# An antibody against a bacterial quinol monooxygenase

The target is a bacterial quinol monooxygenase: MSDSKLYVIARVIASIDRIEETRELMVSLLEPTRRENGCIRYDLFQNRENPAEFTFIEEWQDQASLDAHLASPHIRDAIAKLPSLFVSGPVITLYDPVS

The starting design is an antibody Fv: VH: QVQLVQSGAEVKKPGSSVKVSCKASGGTDSEFYISWVRQAPGQGLEWMGWINIGDGYANYAQKFQGRVIITADESSNTAYMELNSLKSEDTAVYYCAKLRVIFSVKPDIPLGMVADIWGQGTMVTVSS VL: DIVLTQTPLSLPVSLGDQASISCRSSQSLLDEDGNTFVHWYLQKPGQSPKLLIYKISERHSGVPDRFSGSGSGTDFTLKISRVEAEDLGVYFCSQTINLKGITFGAGTKLELK

Numbering runs sequentially along each chain. All structures here are predicted, and the binding outcomes are computed from them rather than measured.

The antibody sits on the target's helical stretch from Ile79 to Ser84. Heavy-chain Tyr33, Trp50, Val101 and Met113 and light-chain Leu99 surround target Pro83. On one side, CDR-H2 meets target Ser84 and Arg18; on the other, CDR-H3 reaches target Pro90 and Ile92. Each trial mutates the best design so far, called the parent.

## CDR-H2, CDR-H3 and the target's helices

Problem: Heavy-chain Tyr57 rests on target Ser84, while light-chain Asp33 has no steady contact. Are heavy-chain Y57V and light-chain D33S predicted to make the antibody stick better?

Solution: No, predicted binding stays roughly where it was. Valine still reaches Ser84, suggesting the ring is dispensable in this parent, and Ser33 makes no steady contact. Heavy-chain Asp55 loses its salt bridge to target Arg18, with little net effect.

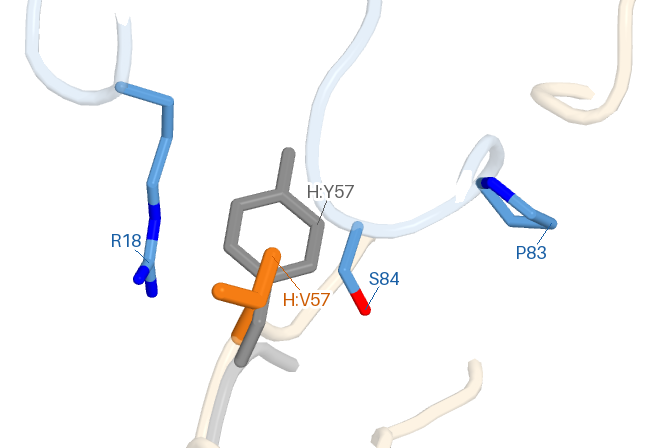
Heavy-chain Y57V near target Arg18, Pro83 and Ser84, with the old side chain gray, the new one orange and target residues blue. Each close-up shows one of several predicted models, with close polar atoms joined by dashes; the text counts only contacts that most of the models share.

Problem: Heavy-chain Phe103 lies against target Arg76 and Ile79. Claim: heavy-chain F103L with Y57V is predicted to bind about as well as the parent. True or false?

Solution: True, so the parent stays. Val57 keeps the Ser84 contact, and Leu103 meets target Leu70 and Ile79, apparently exchanging one hydrophobic fit for another.

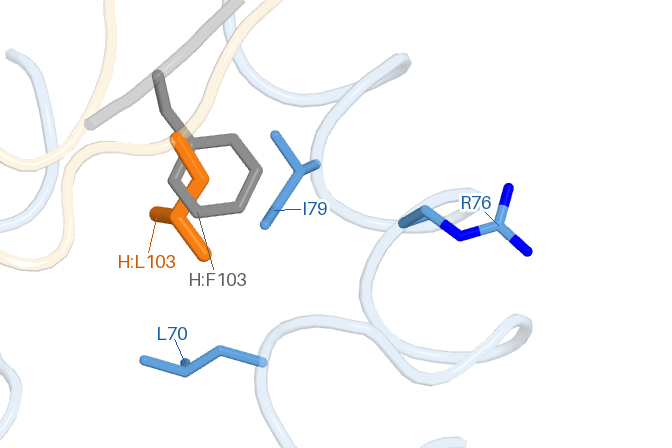
Heavy-chain F103L beside target Leu70, Arg76 and Ile79.

Problem: Heavy-chain Val114 has no steady target contact. Is V114L predicted to improve on the parent?

Solution: No, they are roughly equal. Leucine makes no steady contact either, so its extra carbon probably adds nothing to the interface.

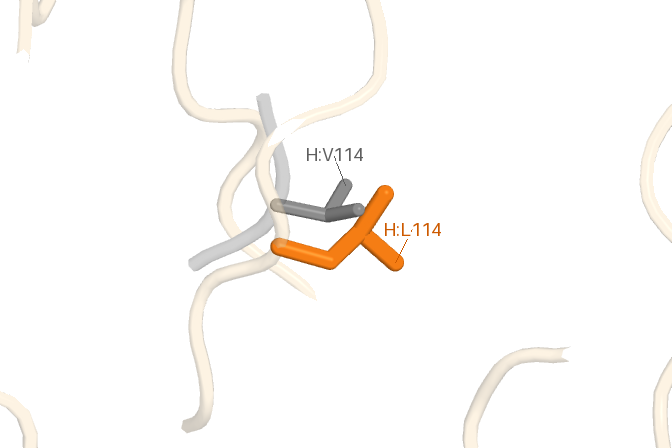
Heavy-chain V114L, with no target residue close enough to draw.

## Heavy-chain Tyr33 and the CDR-H3 prolines

Problem: Heavy-chain Tyr33 touches target Ala80 and Pro83 and hydrogen-bonds to the Ala80 and Lys81 backbone. Heavy-chain Pro107 touches target Ile92 and Leu94. Do Y33I and P107L strengthen predicted binding?

Solution: No, they make it far worse, leaving no reliable pose. Isoleucine cannot supply tyrosine's hydrogen bonds, a plausible cause, though Leu107 may contribute.

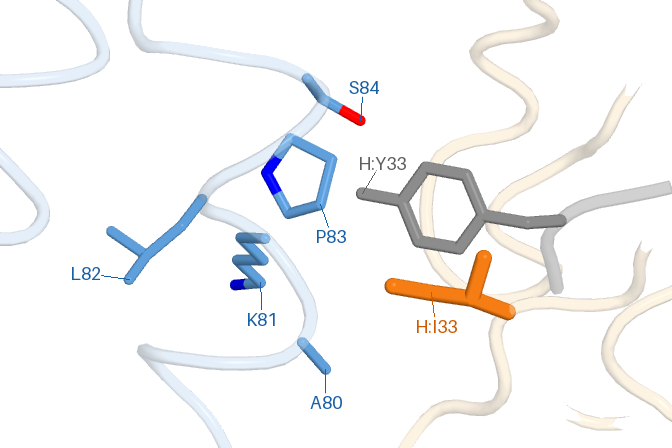
Heavy-chain Y33I beside target Ala80 through Ser84.

Problem: Light-chain Lys100 only grazes target Pro83 and Phe86. Claim: light-chain K100H with heavy-chain P107S, which replaces the proline on target Ile92 and Leu94, leaves predicted binding about equal. True or false?

Solution: False; the variant is predicted to bind better and becomes the parent. His100 settles against target Phe86 and Val87. Ser107 has no steady contact, but heavy-chain Phe103 and Pro110 now reach Ile92, and Pro110 also meets target Pro90. Histidine's ring may suit this nonpolar patch, or serine may let CDR-H3 resettle; the pairing hides which matters.

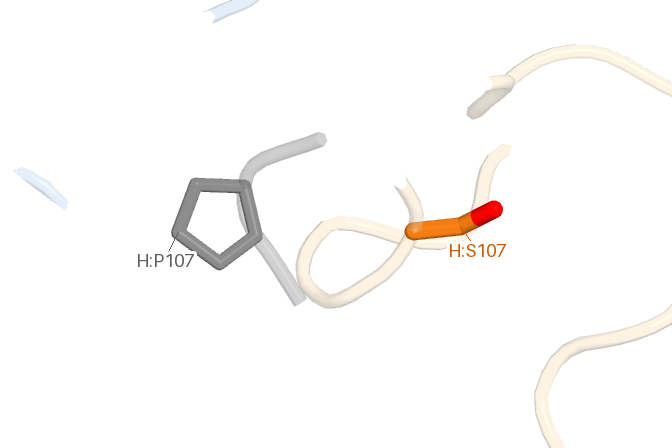
Heavy-chain P107S, with the old binder laid onto the new pose and no target residue close enough to draw.

Problem: Heavy-chain Tyr33 now bonds to the target's Ala80 backbone and touches Pro83 and Ser84, while heavy-chain Pro110 covers target Pro90 and Ile92. Are Y33H and P110E a predicted improvement?

Solution: No, a large step backward, with no trustworthy placement. Histidine may be too short for the backbone bond, and glutamate brings charge to a nonpolar surface. Either could be responsible.

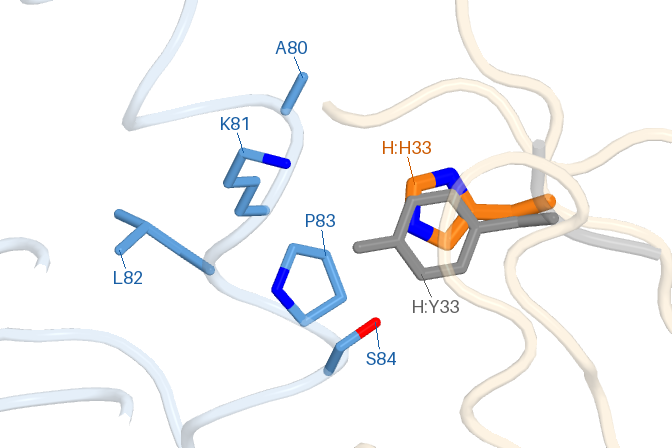
Heavy-chain Y33H beside target Ala80 through Ser84.

## Heavy-chain Asp55 and the contacts around target Pro83

Problem: Heavy-chain Asp55 forms a salt bridge with target Arg18 and a hydrogen bond with Ser84. Heavy-chain Phe103 touches target Ile79 and Ile92. Should D55E with F103L bind more tightly in the model?

Solution: No, predicted binding is far worse, and the pose is uncertain. Glutamate keeps the charge but may overreach. Leucine was tolerated earlier, but that was before Phe103 touched Ile92, so neither mutation is cleared.

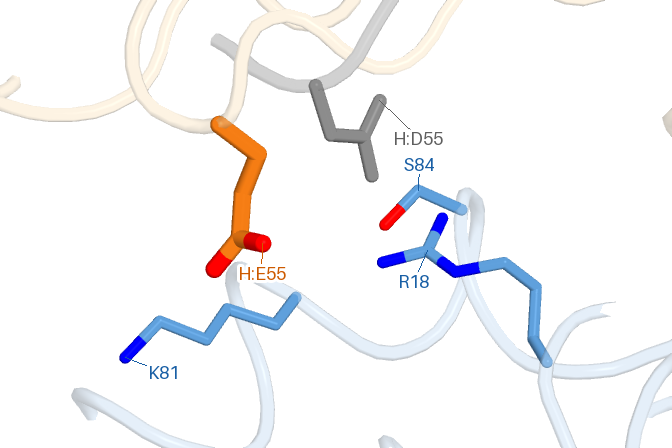
Heavy-chain D55E near target Arg18, Lys81 and Ser84.

Problem: Light-chain Leu99 contacts target Pro83 and Phe86. Claim: light-chain L99F with heavy-chain D55Y, at the Arg18 salt bridge, matches the parent's predicted binding. True or false?

Solution: False; it is predicted to bind worse. Tyr55 lies against target Lys81, Ser84 and Leu85 but forfeits the salt bridge. Phe99 keeps only Pro83, and heavy-chain Leu111 loses target Pro83 and Phe86. The added bulk seems not to repay these losses.

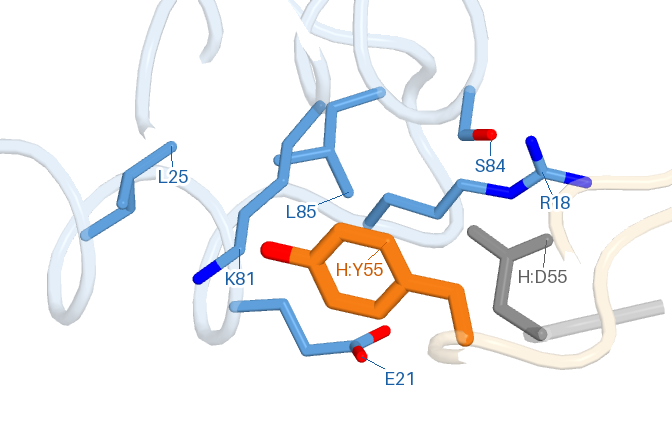
Heavy-chain D55Y among target Arg18, Glu21, Leu25, Lys81, Ser84 and Leu85.

Problem: Heavy-chain Leu111 nestles against target Leu82, Pro83, Phe86 and Pro90. Is L111S with heavy-chain Y33T, at the bond to target Ala80, expected to beat the parent?

Solution: No, it is a large step backward, without a dependable pose. Both replacements are small and polar, so they probably leave nonpolar surface uncovered, although their effects cannot be separated.

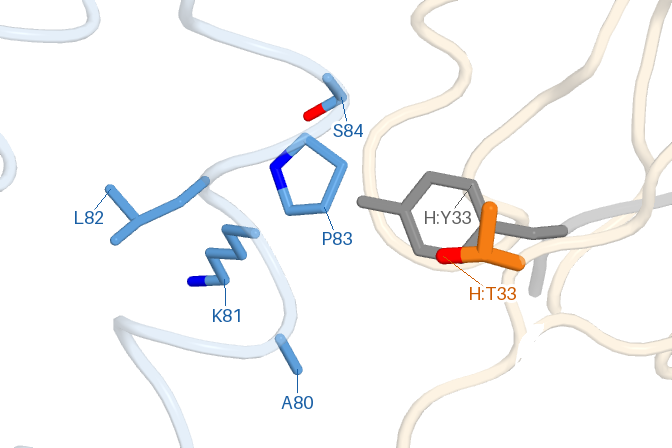
Heavy-chain Y33T beside target Ala80 through Ser84.

## Along CDR-H3

Problem: Heavy-chain Pro110 rests on target Pro90 and Ile92. Does P110T alone help predicted binding?

Solution: No, it makes it far worse. Threonine has no steady contact. Heavy-chain Ile109 takes over both target residues, but heavy-chain Phe103 loses Ile92 and Leu111 loses Pro90. Proline's rigid ring probably both covers this patch and positions its neighbours.

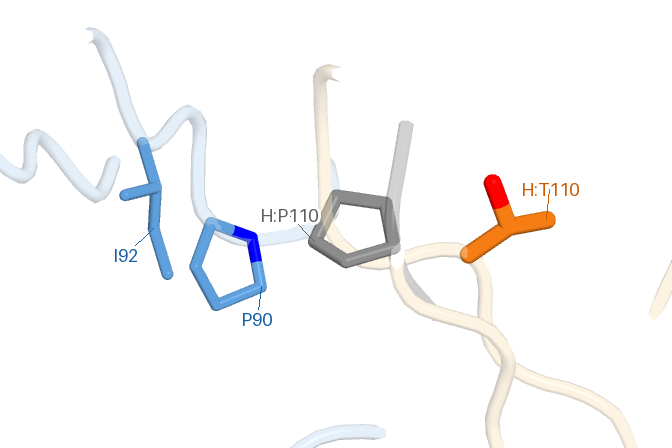
Heavy-chain P110T beside target Pro90 and Ile92.

Problem: Heavy-chain Val101 touches target Ile79 and Pro83, while heavy-chain Asp108 only brushes target Pro90, Val91 and Ile92. Claim: V101A with D108H leaves predicted binding unchanged. True or false?

Solution: False; it is predicted to be far worse, with no convincing pose. Alanine may leave a gap against the helix, and losing aspartate may disturb the loop.

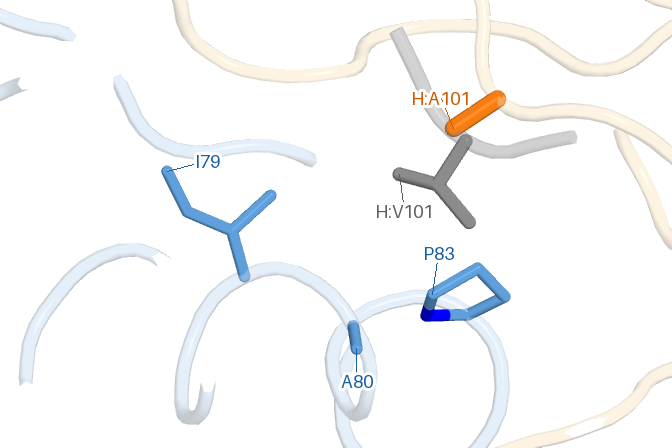
Heavy-chain V101A beside target Ile79, Ala80 and Pro83.

Problem: At the same contact with target Ile79 and Pro83, is heavy-chain V101F alone a predicted improvement?

Solution: No, a large step backward. Phenylalanine meets target Ala80 and Pro83, and the pose shifts. Heavy-chain Phe103 loses Ile79 and Asn52 stops packing on target Ser84, though light-chain Glu32 gains a salt bridge to target Arg11. The ring appears too large for a space that suits valine.

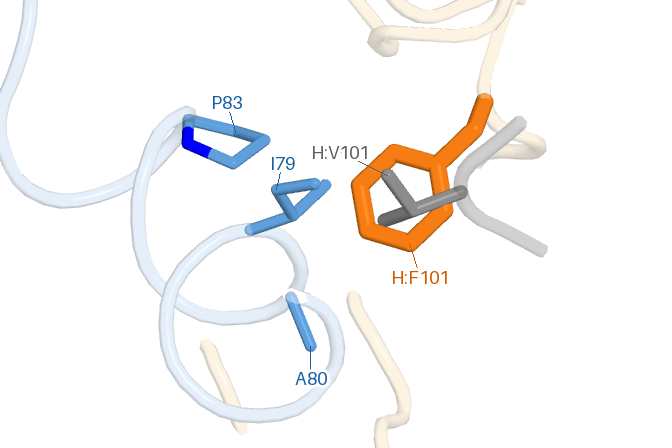
Heavy-chain V101F beside target Ile79, Ala80 and Pro83.

Problem: Heavy-chain Asp55 pairs with target Arg18, and heavy-chain Leu111 sits between target Leu82 and Pro90. Do D55G and L111G tighten the modelled binding?

Solution: No, they make it far worse, and no pose is credible. The glycines remove a charge partner and a hydrophobic anchor together, and may also loosen both loops.

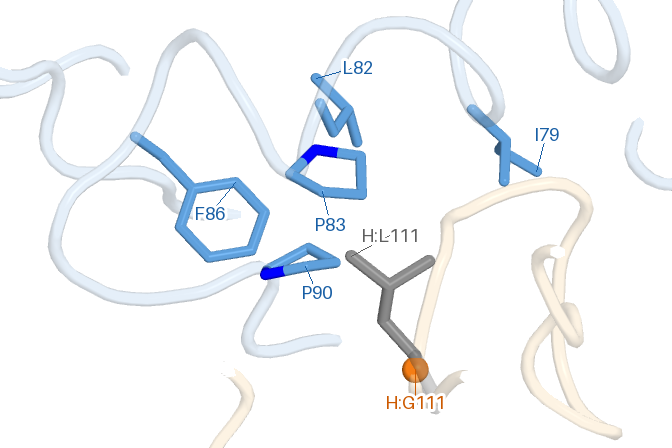
Heavy-chain L111G, laid onto the parent's pose, near target Ile79, Leu82, Pro83, Phe86 and Pro90.

Problem: Heavy-chain Met113 touches target Pro83. Claim: M113W and the parent are predicted to bind about equally. True or false?

Solution: False; the variant's predicted binding is worse. Tryptophan still touches only Pro83, while heavy-chain Leu111 loses target Phe86. The rigid ring may crowd a spot where flexible methionine fits.

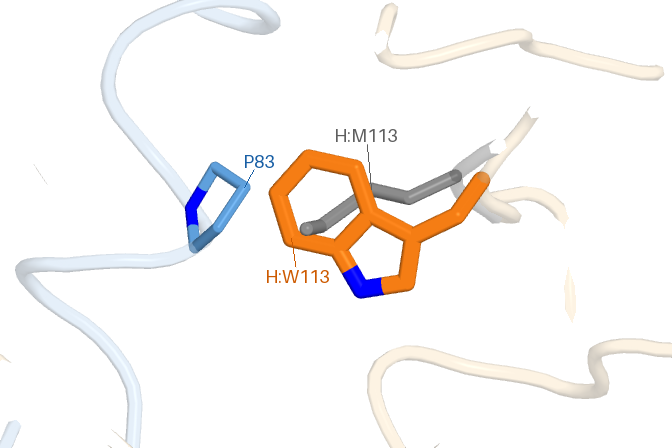
Heavy-chain M113W beside target Pro83.

## Around target Ser84 and Ile92

Problem: Heavy-chain Tyr33 and Trp50 both contact target Pro83 and Ser84, and Tyr33 bonds to the Ala80 backbone. Are Y33W and W50Y predicted to improve on the parent?

Solution: No, they are a large step backward. Trp33 preserves tyrosine's contacts, but Tyr50 has no steady contact and heavy-chain Asn52 lets go of Ser84. This points toward the smaller ring at position 50, without isolating it.

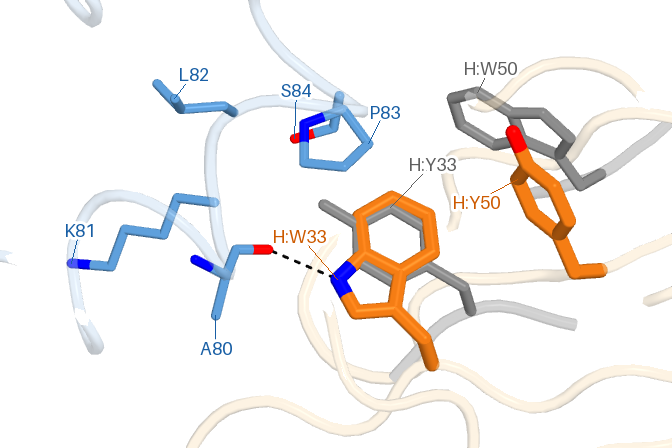
Heavy-chain Y33W and W50Y beside target Ala80 through Ser84.

Problem: Heavy-chain Asn52 touches and hydrogen-bonds to target Ser84. Does N52F make the antibody stick better in the model?

Solution: Yes, predicted binding improves, and this becomes the parent. Phenylalanine lies across target Lys81 and Ser84. Heavy-chain Tyr33 gains bonds to their backbone, and heavy-chain Tyr57 bonds to target Asp17. Heavy-chain Glu31 leaves the helix and Asp55 loses its Ser84 bond, but broader packing and the new bonds apparently outweigh the losses.

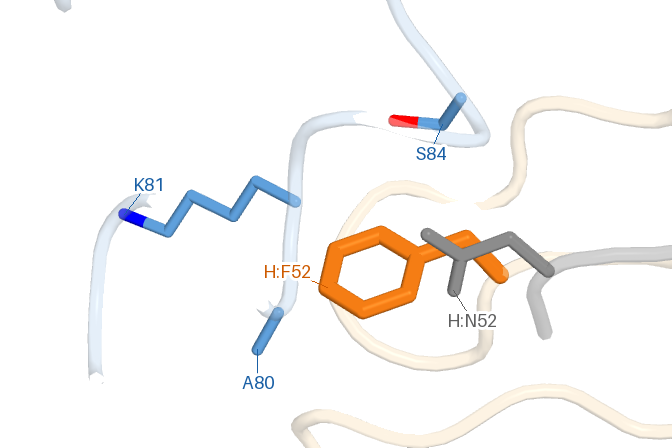
Heavy-chain N52F beside target Ala80, Lys81 and Ser84.

Problem: Heavy-chain Tyr57 now bonds to target Asp17 and also touches Arg18 and Ser84, while heavy-chain Asp108 has no steady contact. Claim: Y57V with D108T is predicted to match the parent. True or false?

Solution: False; predicted binding is far worse, with no secure placement. Valine, tolerated earlier, cannot make the Asp17 bond, but Thr108 could equally be the cause.

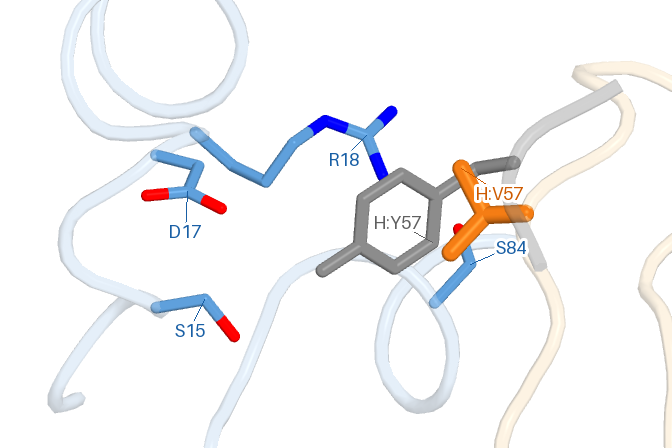
Heavy-chain Y57V near target Ser15, Asp17, Arg18 and Ser84.

Problem: Is heavy-chain D108T alone, replacing that aspartate without steady contacts, a predicted improvement?

Solution: No, a large step backward. Thr108 gains a backbone-to-backbone hydrogen bond with target Ile92, while heavy-chain Val105 loses Ile92 and Tyr57 stops packing on target Asp17. These contacts hardly explain so large a drop; aspartate may help shape the loop. D108T could therefore account for the previous result without Y57V.

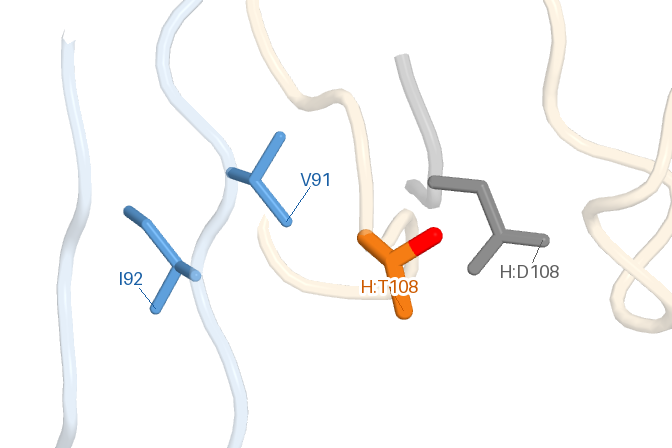
Heavy-chain D108T beside target Val91 and Ile92.

## The whole interface

The best design carries heavy-chain N52F and P107S and light-chain K100H: VH: QVQLVQSGAEVKKPGSSVKVSCKASGGTDSEFYISWVRQAPGQGLEWMGWIFIGDGYANYAQKFQGRVIITADESSNTAYMELNSLKSEDTAVYYCAKLRVIFSVKSDIPLGMVADIWGQGTMVTVSS VL: DIVLTQTPLSLPVSLGDQASISCRSSQSLLDEDGNTFVHWYLQKPGQSPKLLIYKISERHSGVPDRFSGSGSGTDFTLKISRVEAEDLGVYFCSQTINLHGITFGAGTKLELK

It is predicted to bind far better than the starting design, with moderate confidence in the modelled interface.

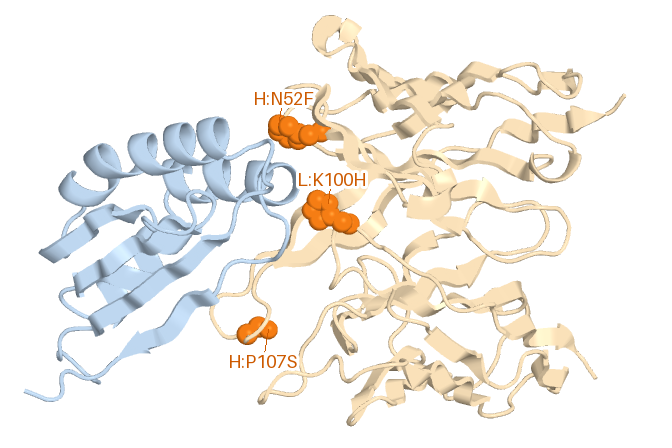
The final complex, with the target pale blue, the binder pale orange and side chains that differ from the start as orange spheres.

The predictions favor a snug enclosure of the target's Ile79–Ser84 helix. This means large aromatics at heavy-chain Tyr33, Trp50 and Phe52, with Tyr33 bonding to the target backbone, and moderate hydrophobic side chains at heavy-chain Val101, Leu111 and Met113 and light-chain Leu99.

Toward target Pro90 and Ile92, they favor heavy-chain Pro110 and nonpolar packing from Phe103 and Val105. At the edges, the preferred design has heavy-chain Asp55 pairing with target Arg18, heavy-chain Tyr57 bonding to target Asp17, and light-chain His100 bonding to the target's Phe86 backbone.

Single mutations argue against bulky rings at heavy-chain 101 and 113, and against threonine at 110 or 108, even though Asp108 has no steady target contact. Paired mutations suggest, less firmly, avoiding smaller side chains at heavy-chain 33, 50 and 111, and leaving Asp55 in place.